# Editing a nanobody against an AbrB/MazE/SpoVT family protein

The starting design is a nanobody that sits against its target, an AbrB/MazE/SpoVT family DNA-binding domain-containing protein, using all three CDR loops and part of its framework. Every structure and binding outcome here is a computed prediction, with no affinity measurement behind it.

Target sequence: MEEERKIKCDCGQILIEKKADFDNFKTKAMVCPKCNFITLTRDQAREYIKLKRLHDIIDKESKIIKIGNSMGITLPEELKEFDIKIGKKVKLKALDTKTILIEI

Starting nanobody, numbered sequentially along the chain: QVQLQESGGGLVQAGGSLRLSCAGSGRTFSDFTIAWFRQAPGKEREFVSSIIWIAGSTVYRDSVKGRFTIARDNAANAVYLQMNSLKPEDTAVYYCAAFEYLDDATYWGQGTQVTVSS

The binder's CDR2 covers a largely hydrophobic patch running from target strand residues Phe22, Phe37 and Ile38 to helix residues Ala45 and Tyr48. In CDR1, Thr33 hydrogen-bonds to target Thr39, and in CDR3, Tyr101 shares a backbone hydrogen bond with target Arg42. From the framework, Arg45 forms a salt bridge with target Asp10, while Phe47 rests on target Cys35 and Phe37.

Each variant is compared with the template, meaning the best design so far.

## Ser50Met

Binder Ser50, in CDR2, lies against target Phe37. Replacing it with methionine is predicted to impair binding severely. The variant has no reliable modelled placement, so its contacts are unknown, but a long nonpolar side chain may fit poorly beside the target strand.

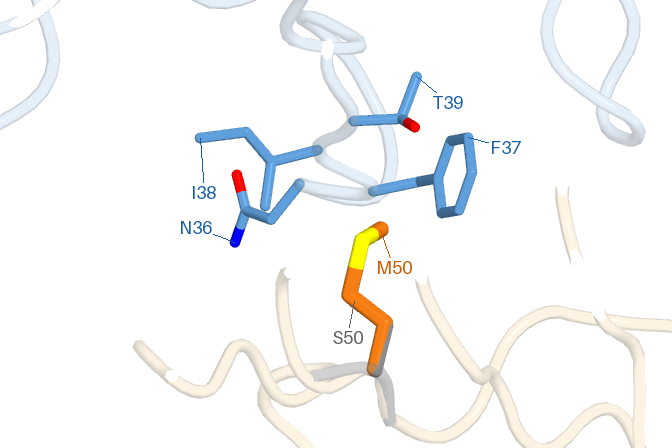
Ser50Met is overlaid on the template's pose, with the old side chain gray, the new one orange and target Asn36, Phe37, Ile38 and Thr39 blue. Only one of the repeated predictions is pictured each time, with dashes for its possible hydrogen bonds; a bond that most other predictions lack is treated as absent in the text.

## Leu102Ile

In CDR3, Leu102 touches target Arg42. With isoleucine here, predicted binding is about the same, and the template stays. The contact with Arg42 persists, suggesting that either isomer can lie along the arginine.

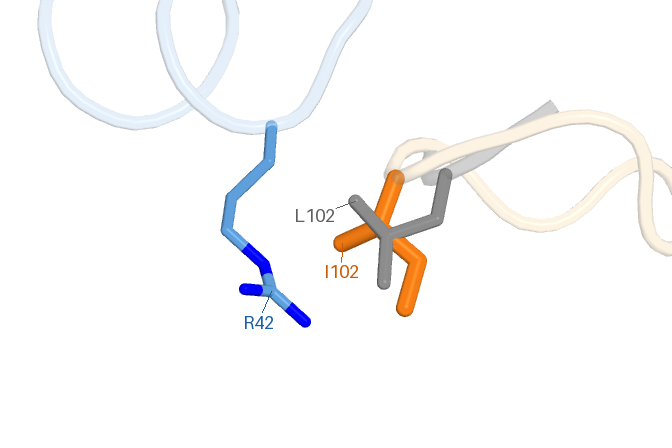
Leu102Ile is shown beside target Arg42.

## Ser50Ala

This edit removes the hydroxyl from binder Ser50, next to target Phe37. The variant is expected to be a much weaker binder, and no dependable bound arrangement emerges. Since small and large nonpolar replacements both fare badly, polarity may matter here.

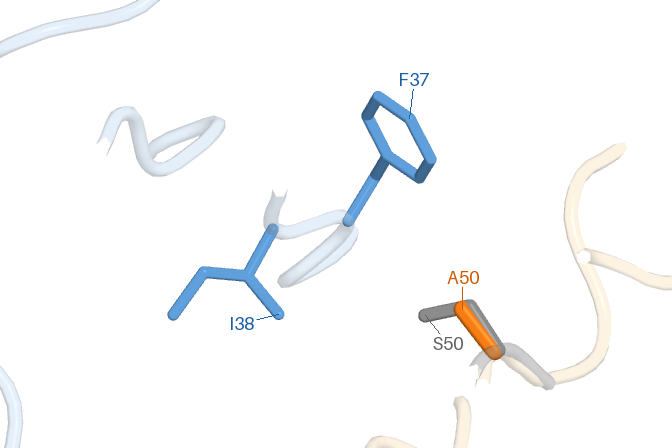
Ser50Ala is overlaid on the template's pose near target Phe37 and Ile38.

## Ile54Val

Ile54 of CDR2 nestles among target Leu40, Ala45 and Tyr48. Shortening it to valine is expected to reduce affinity. Valine trades those partners for target Ile49, and binder Tyr101 loses its backbone hydrogen bond to target Arg42. The cost may come from a shift in how the loops sit on the helix.

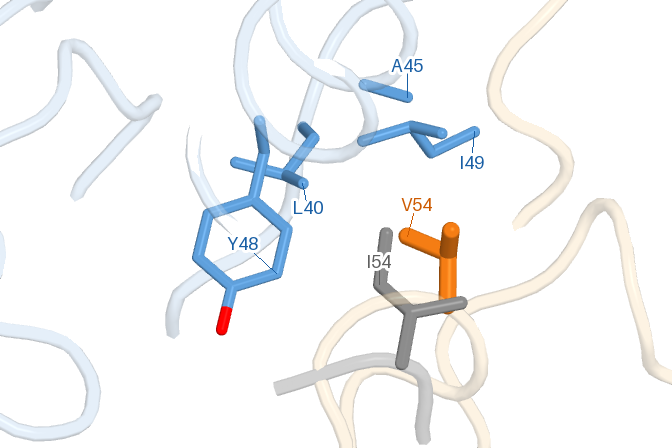
Ile54Val appears with target Leu40, Ala45, Tyr48 and Ile49.

## Thr33Ser

Binder Thr33 both touches and hydrogen-bonds to target Thr39. Serine, which lacks threonine's methyl group, is predicted to diminish binding. Both local interactions survive, but the backbone bond between binder Tyr101 and target Arg42 disappears. The methyl may help position the neighboring CDR3.

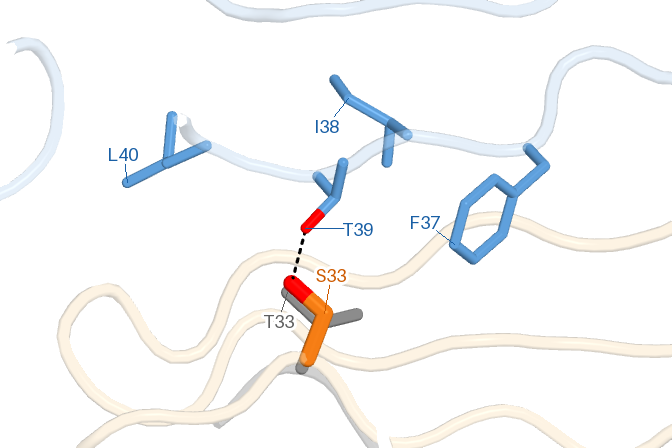
Thr33Ser is drawn with target Phe37, Ile38, Thr39 and Leu40.

## Ile52Met

Binder Ile52 sits centrally, contacting target Phe22, Ile38, Thr39 and Leu40. Methionine here is expected to reduce affinity sharply. The complex can no longer be modelled with confidence. Both residues are hydrophobic, so the site probably depends on isoleucine's compact, branched shape.

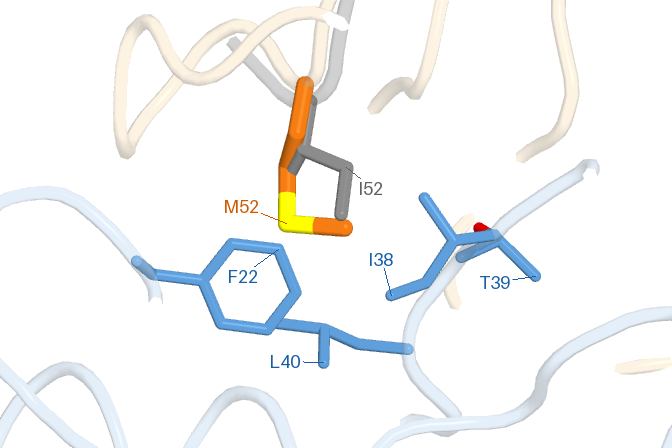
Ile52Met is shown among target Phe22, Ile38, Thr39 and Leu40.

## Phe99Ile

The ring of Phe99, in CDR3, meets target Phe37. Exchanging it for isoleucine leaves expected affinity essentially unchanged, and the edit is not kept. Isoleucine still reaches Phe37, while binder Asp62 gains a hydrogen bond to target Asn36. An aromatic ring appears dispensable here, although the added bond could mask a small loss.

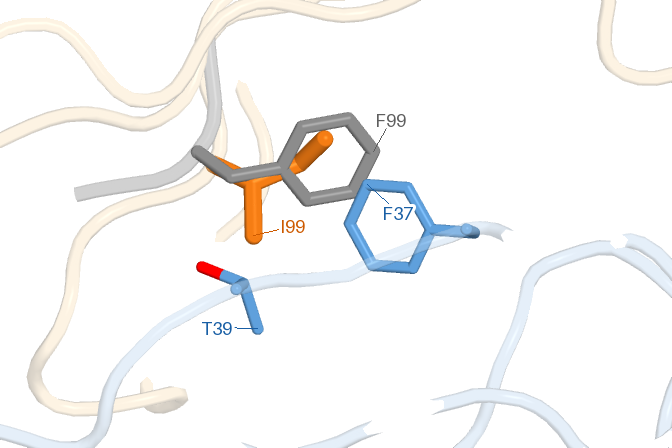
Phe99Ile appears beside target Phe37 and Thr39.

## Ser57Arg

Ser57 of CDR2 rests against target Phe22. Arginine in its place is predicted to improve binding, and this variant becomes the template. Arg57 keeps the Phe22 contact and adds a hydrogen bond to the backbone of target Asp21. Its length probably lets it lie along the ring while its polar tip reaches the strand.

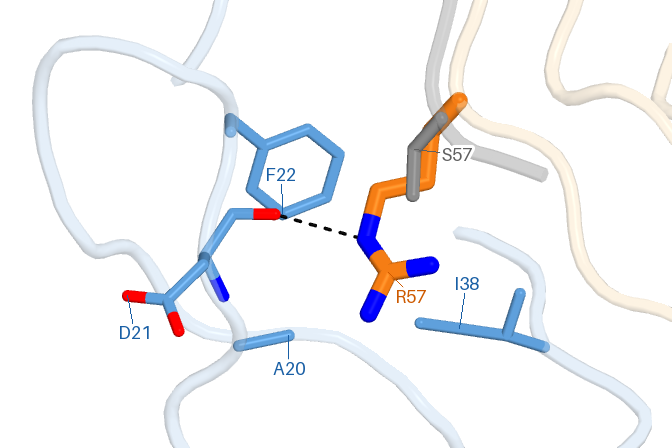
Ser57Arg is shown with target Ala20, Asp21, Phe22 and Ile38.

## Phe99Leu

On the template carrying Arg57, leucine replaces binder Phe99, a neighbor of target Phe37. The result is expected to be a weaker binder. Leucine still touches Phe37, so the contacts do not explain why it fares differently from isoleucine on the earlier template.

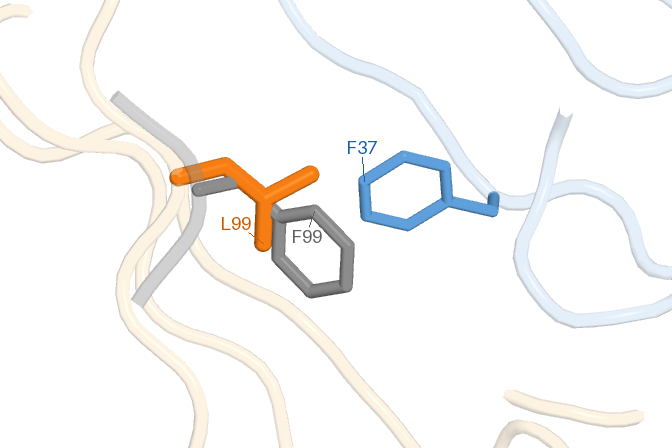
Phe99Leu is drawn next to target Phe37.

## Leu102Arg

Binder Leu102, which lies on target Arg42, becomes arginine. The edit is predicted to diminish binding greatly, and the variant finds no convincing position on the target. Repulsion between two neighboring positive charges is a plausible cause, consistent with neutral isoleucine being tolerated.

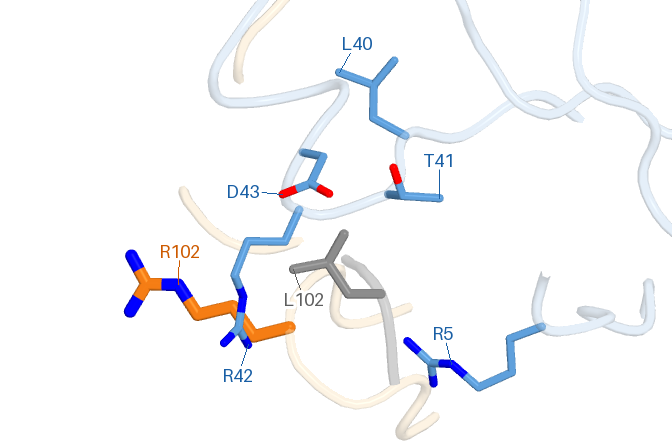
Leu102Arg is overlaid on the template's pose near target Arg5, Leu40, Thr41, Arg42 and Asp43.

## Asp104Tyr

Asp104 of CDR3 only grazes target Ile7. Tyrosine makes little difference to predicted binding and is not carried forward. It does settle against target Arg5 and Ile7, but such peripheral contacts may be too exposed to add much.

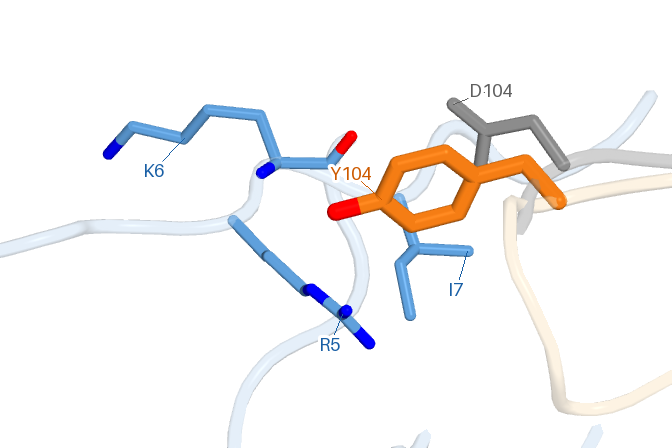
Asp104Tyr appears with target Arg5, Lys6 and Ile7.

## Ile54Phe

Here phenylalanine replaces binder Ile54, which contacts target Leu40, Ala45 and Tyr48. This variant is expected to be a far weaker binder. The ring keeps all three partners and adds target Ile49, so the contacts alone do not account for the loss. Its bulk may strain the fit against the helix.

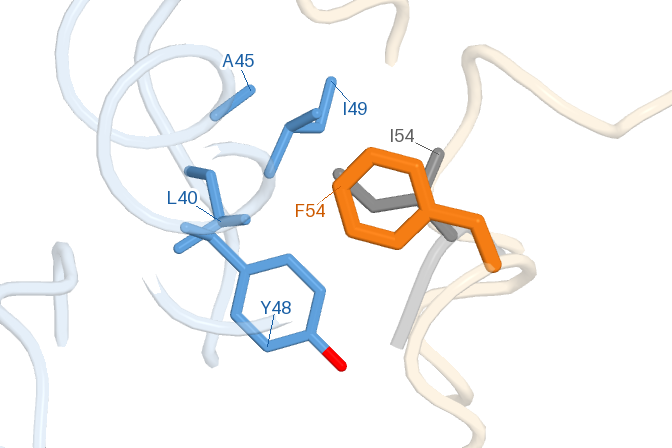
Ile54Phe is shown among target Leu40, Ala45, Tyr48 and Ile49.

## Ser50Asn

Binder Ser50, beside target Phe37, now becomes asparagine. The edit is expected to enhance affinity and joins Arg57 in the template. Asn50 touches target Phe37 and Ile38 and hydrogen-bonds to the Ile38 backbone, while the backbone of binder Tyr60 gains a hydrogen bond to target Asn36.

A strand can expose polar backbone groups even where its side chains are hydrophobic. Asparagine's amide likely satisfies one of these, which the side chains of methionine and alanine cannot do.

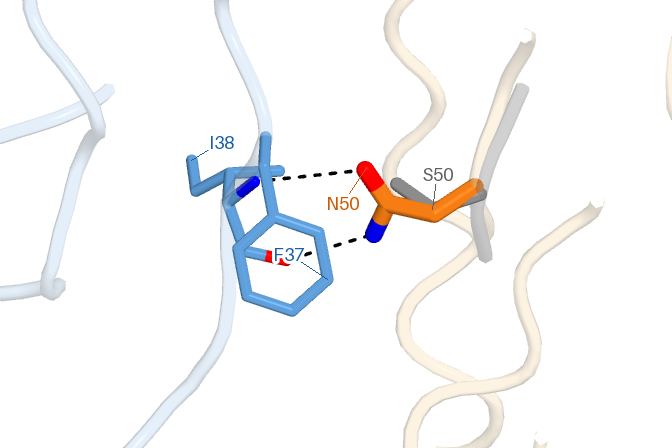
Ser50Asn is drawn beside target Phe37 and Ile38.

## Ile54Phe with Asn50 present

In the new template, binder Ile54 contacts target Ala45 and Tyr48. Substituting phenylalanine is again predicted to impair binding, though less severely. The ring adds target Leu40 to those contacts, but binder Tyr101 loses touch with target Ala45. The larger residue may crowd its CDR3 neighbor away from the helix.

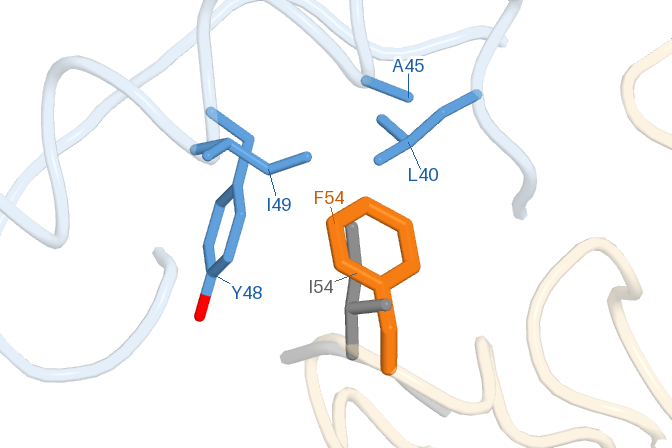
Ile54Phe appears with target Leu40, Ala45, Tyr48 and Ile49.

## Ala35Ser

Ala35 of CDR1 makes only glancing contact with target Phe37. With serine, expected affinity holds about level, so the template keeps alanine. Serine remains just as marginal to the interface. Elsewhere, the binder's own Phe37 meets target Phe37 and binder Ile54 reaches target Ile49, without evident benefit.

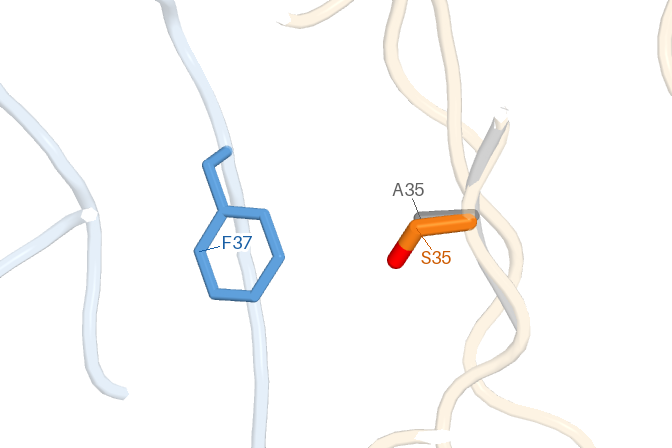
Ala35Ser is shown near target Phe37.

## Glu100Asp

Glu100 of CDR3 has no lasting contact with the target. Shortening it to aspartate is predicted to leave binding much as it was, and the template is unchanged. Aspartate likewise finds no steady partner and carries the same charge, which probably explains the indifference.

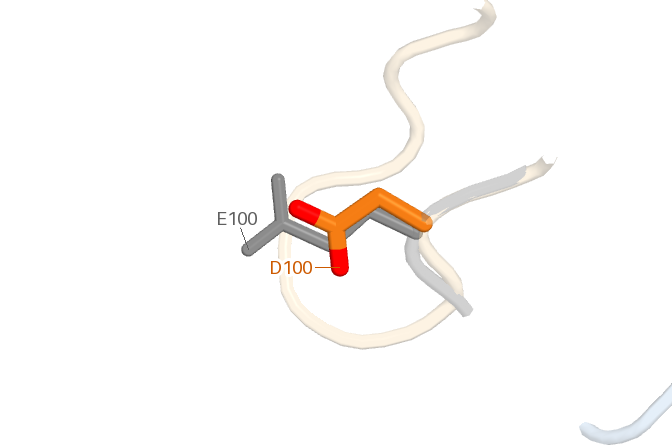
Glu100Asp is shown with no target residue near enough to draw.

## Ile54Val with Asn50 and Arg57 present

Valine replaces binder Ile54, which in this template lies on target Ala45 and Tyr48. Predicted binding scarcely changes, and isoleucine stays. Valine contacts target Tyr48 and Ile49, and binder Leu102 picks up target Thr41.

On the starting design, this edit cost the backbone bond between binder Tyr101 and target Arg42. The present template already lacks that bond, which may be why valine is now tolerated.

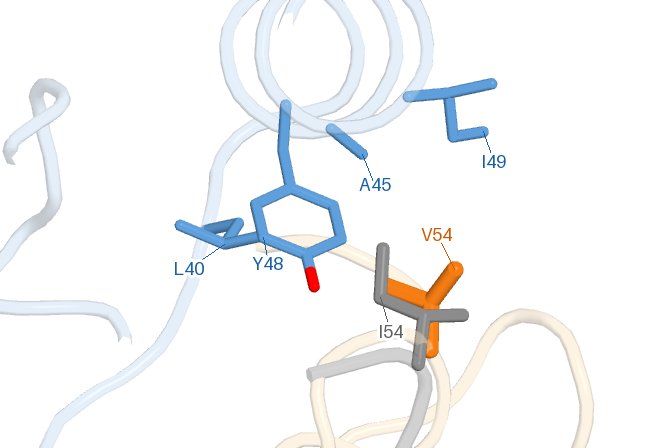
Ile54Val is drawn with target Leu40, Ala45, Tyr48 and Ile49.

## The final design: Ser50Asn/Ser57Arg

The best design overall: QVQLQESGGGLVQAGGSLRLSCAGSGRTFSDFTIAWFRQAPGKEREFVSNIIWIAGRTVYRDSVKGRFTIARDNAANAVYLQMNSLKPEDTAVYYCAAFEYLDDATYWGQGTQVTVSS

Ser50Asn/Ser57Arg is expected to be a stronger binder than the starting nanobody, with moderate confidence in its modelled interface. Both new side chains hydrogen-bond to target backbone and touch target Ile38. Framework residues Tyr60 and Asp62 hydrogen-bond to target Asn36. CDR3 holds on more lightly than at the start, through Phe99 on target Phe37 and Tyr101 on target Ala45.

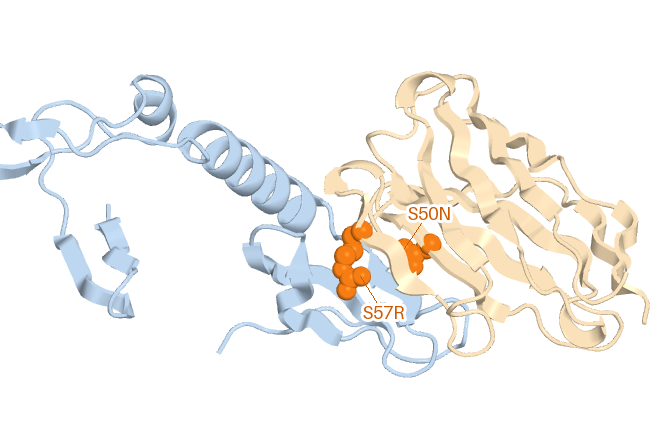
The final complex has the target in pale blue and the binder in pale orange, with the Ser50Asn/Ser57Arg side chains as orange spheres.

## What this target wants from a binder

The predictions favor a CDR2 that combines close hydrophobic packing with hydrogen bonds to the backbone of the target's strands. That means a compact polar residue at binder position 50, with asparagine the best tried, and the long reach of arginine at 57. Isoleucine suits the central position 52, and 54 prefers a modest branched side chain, with isoleucine more dependable than valine.

Around this core, the modelled interface relies on binder Thr33 against target Thr39, binder Arg45 against target Asp10, and binder Phe47 and Phe99 against target Phe37. The edits tried at binder positions 35, 100 and 104 offer no clear gain.

The predictions disfavor alanine or methionine at binder position 50, methionine at 52, phenylalanine at 54, serine at 33, leucine at 99, and arginine at 102 near target Arg42. They reward side chains that fit the available space and pair with exposed target backbone, while extra packing contact alone brings no expected gain in affinity.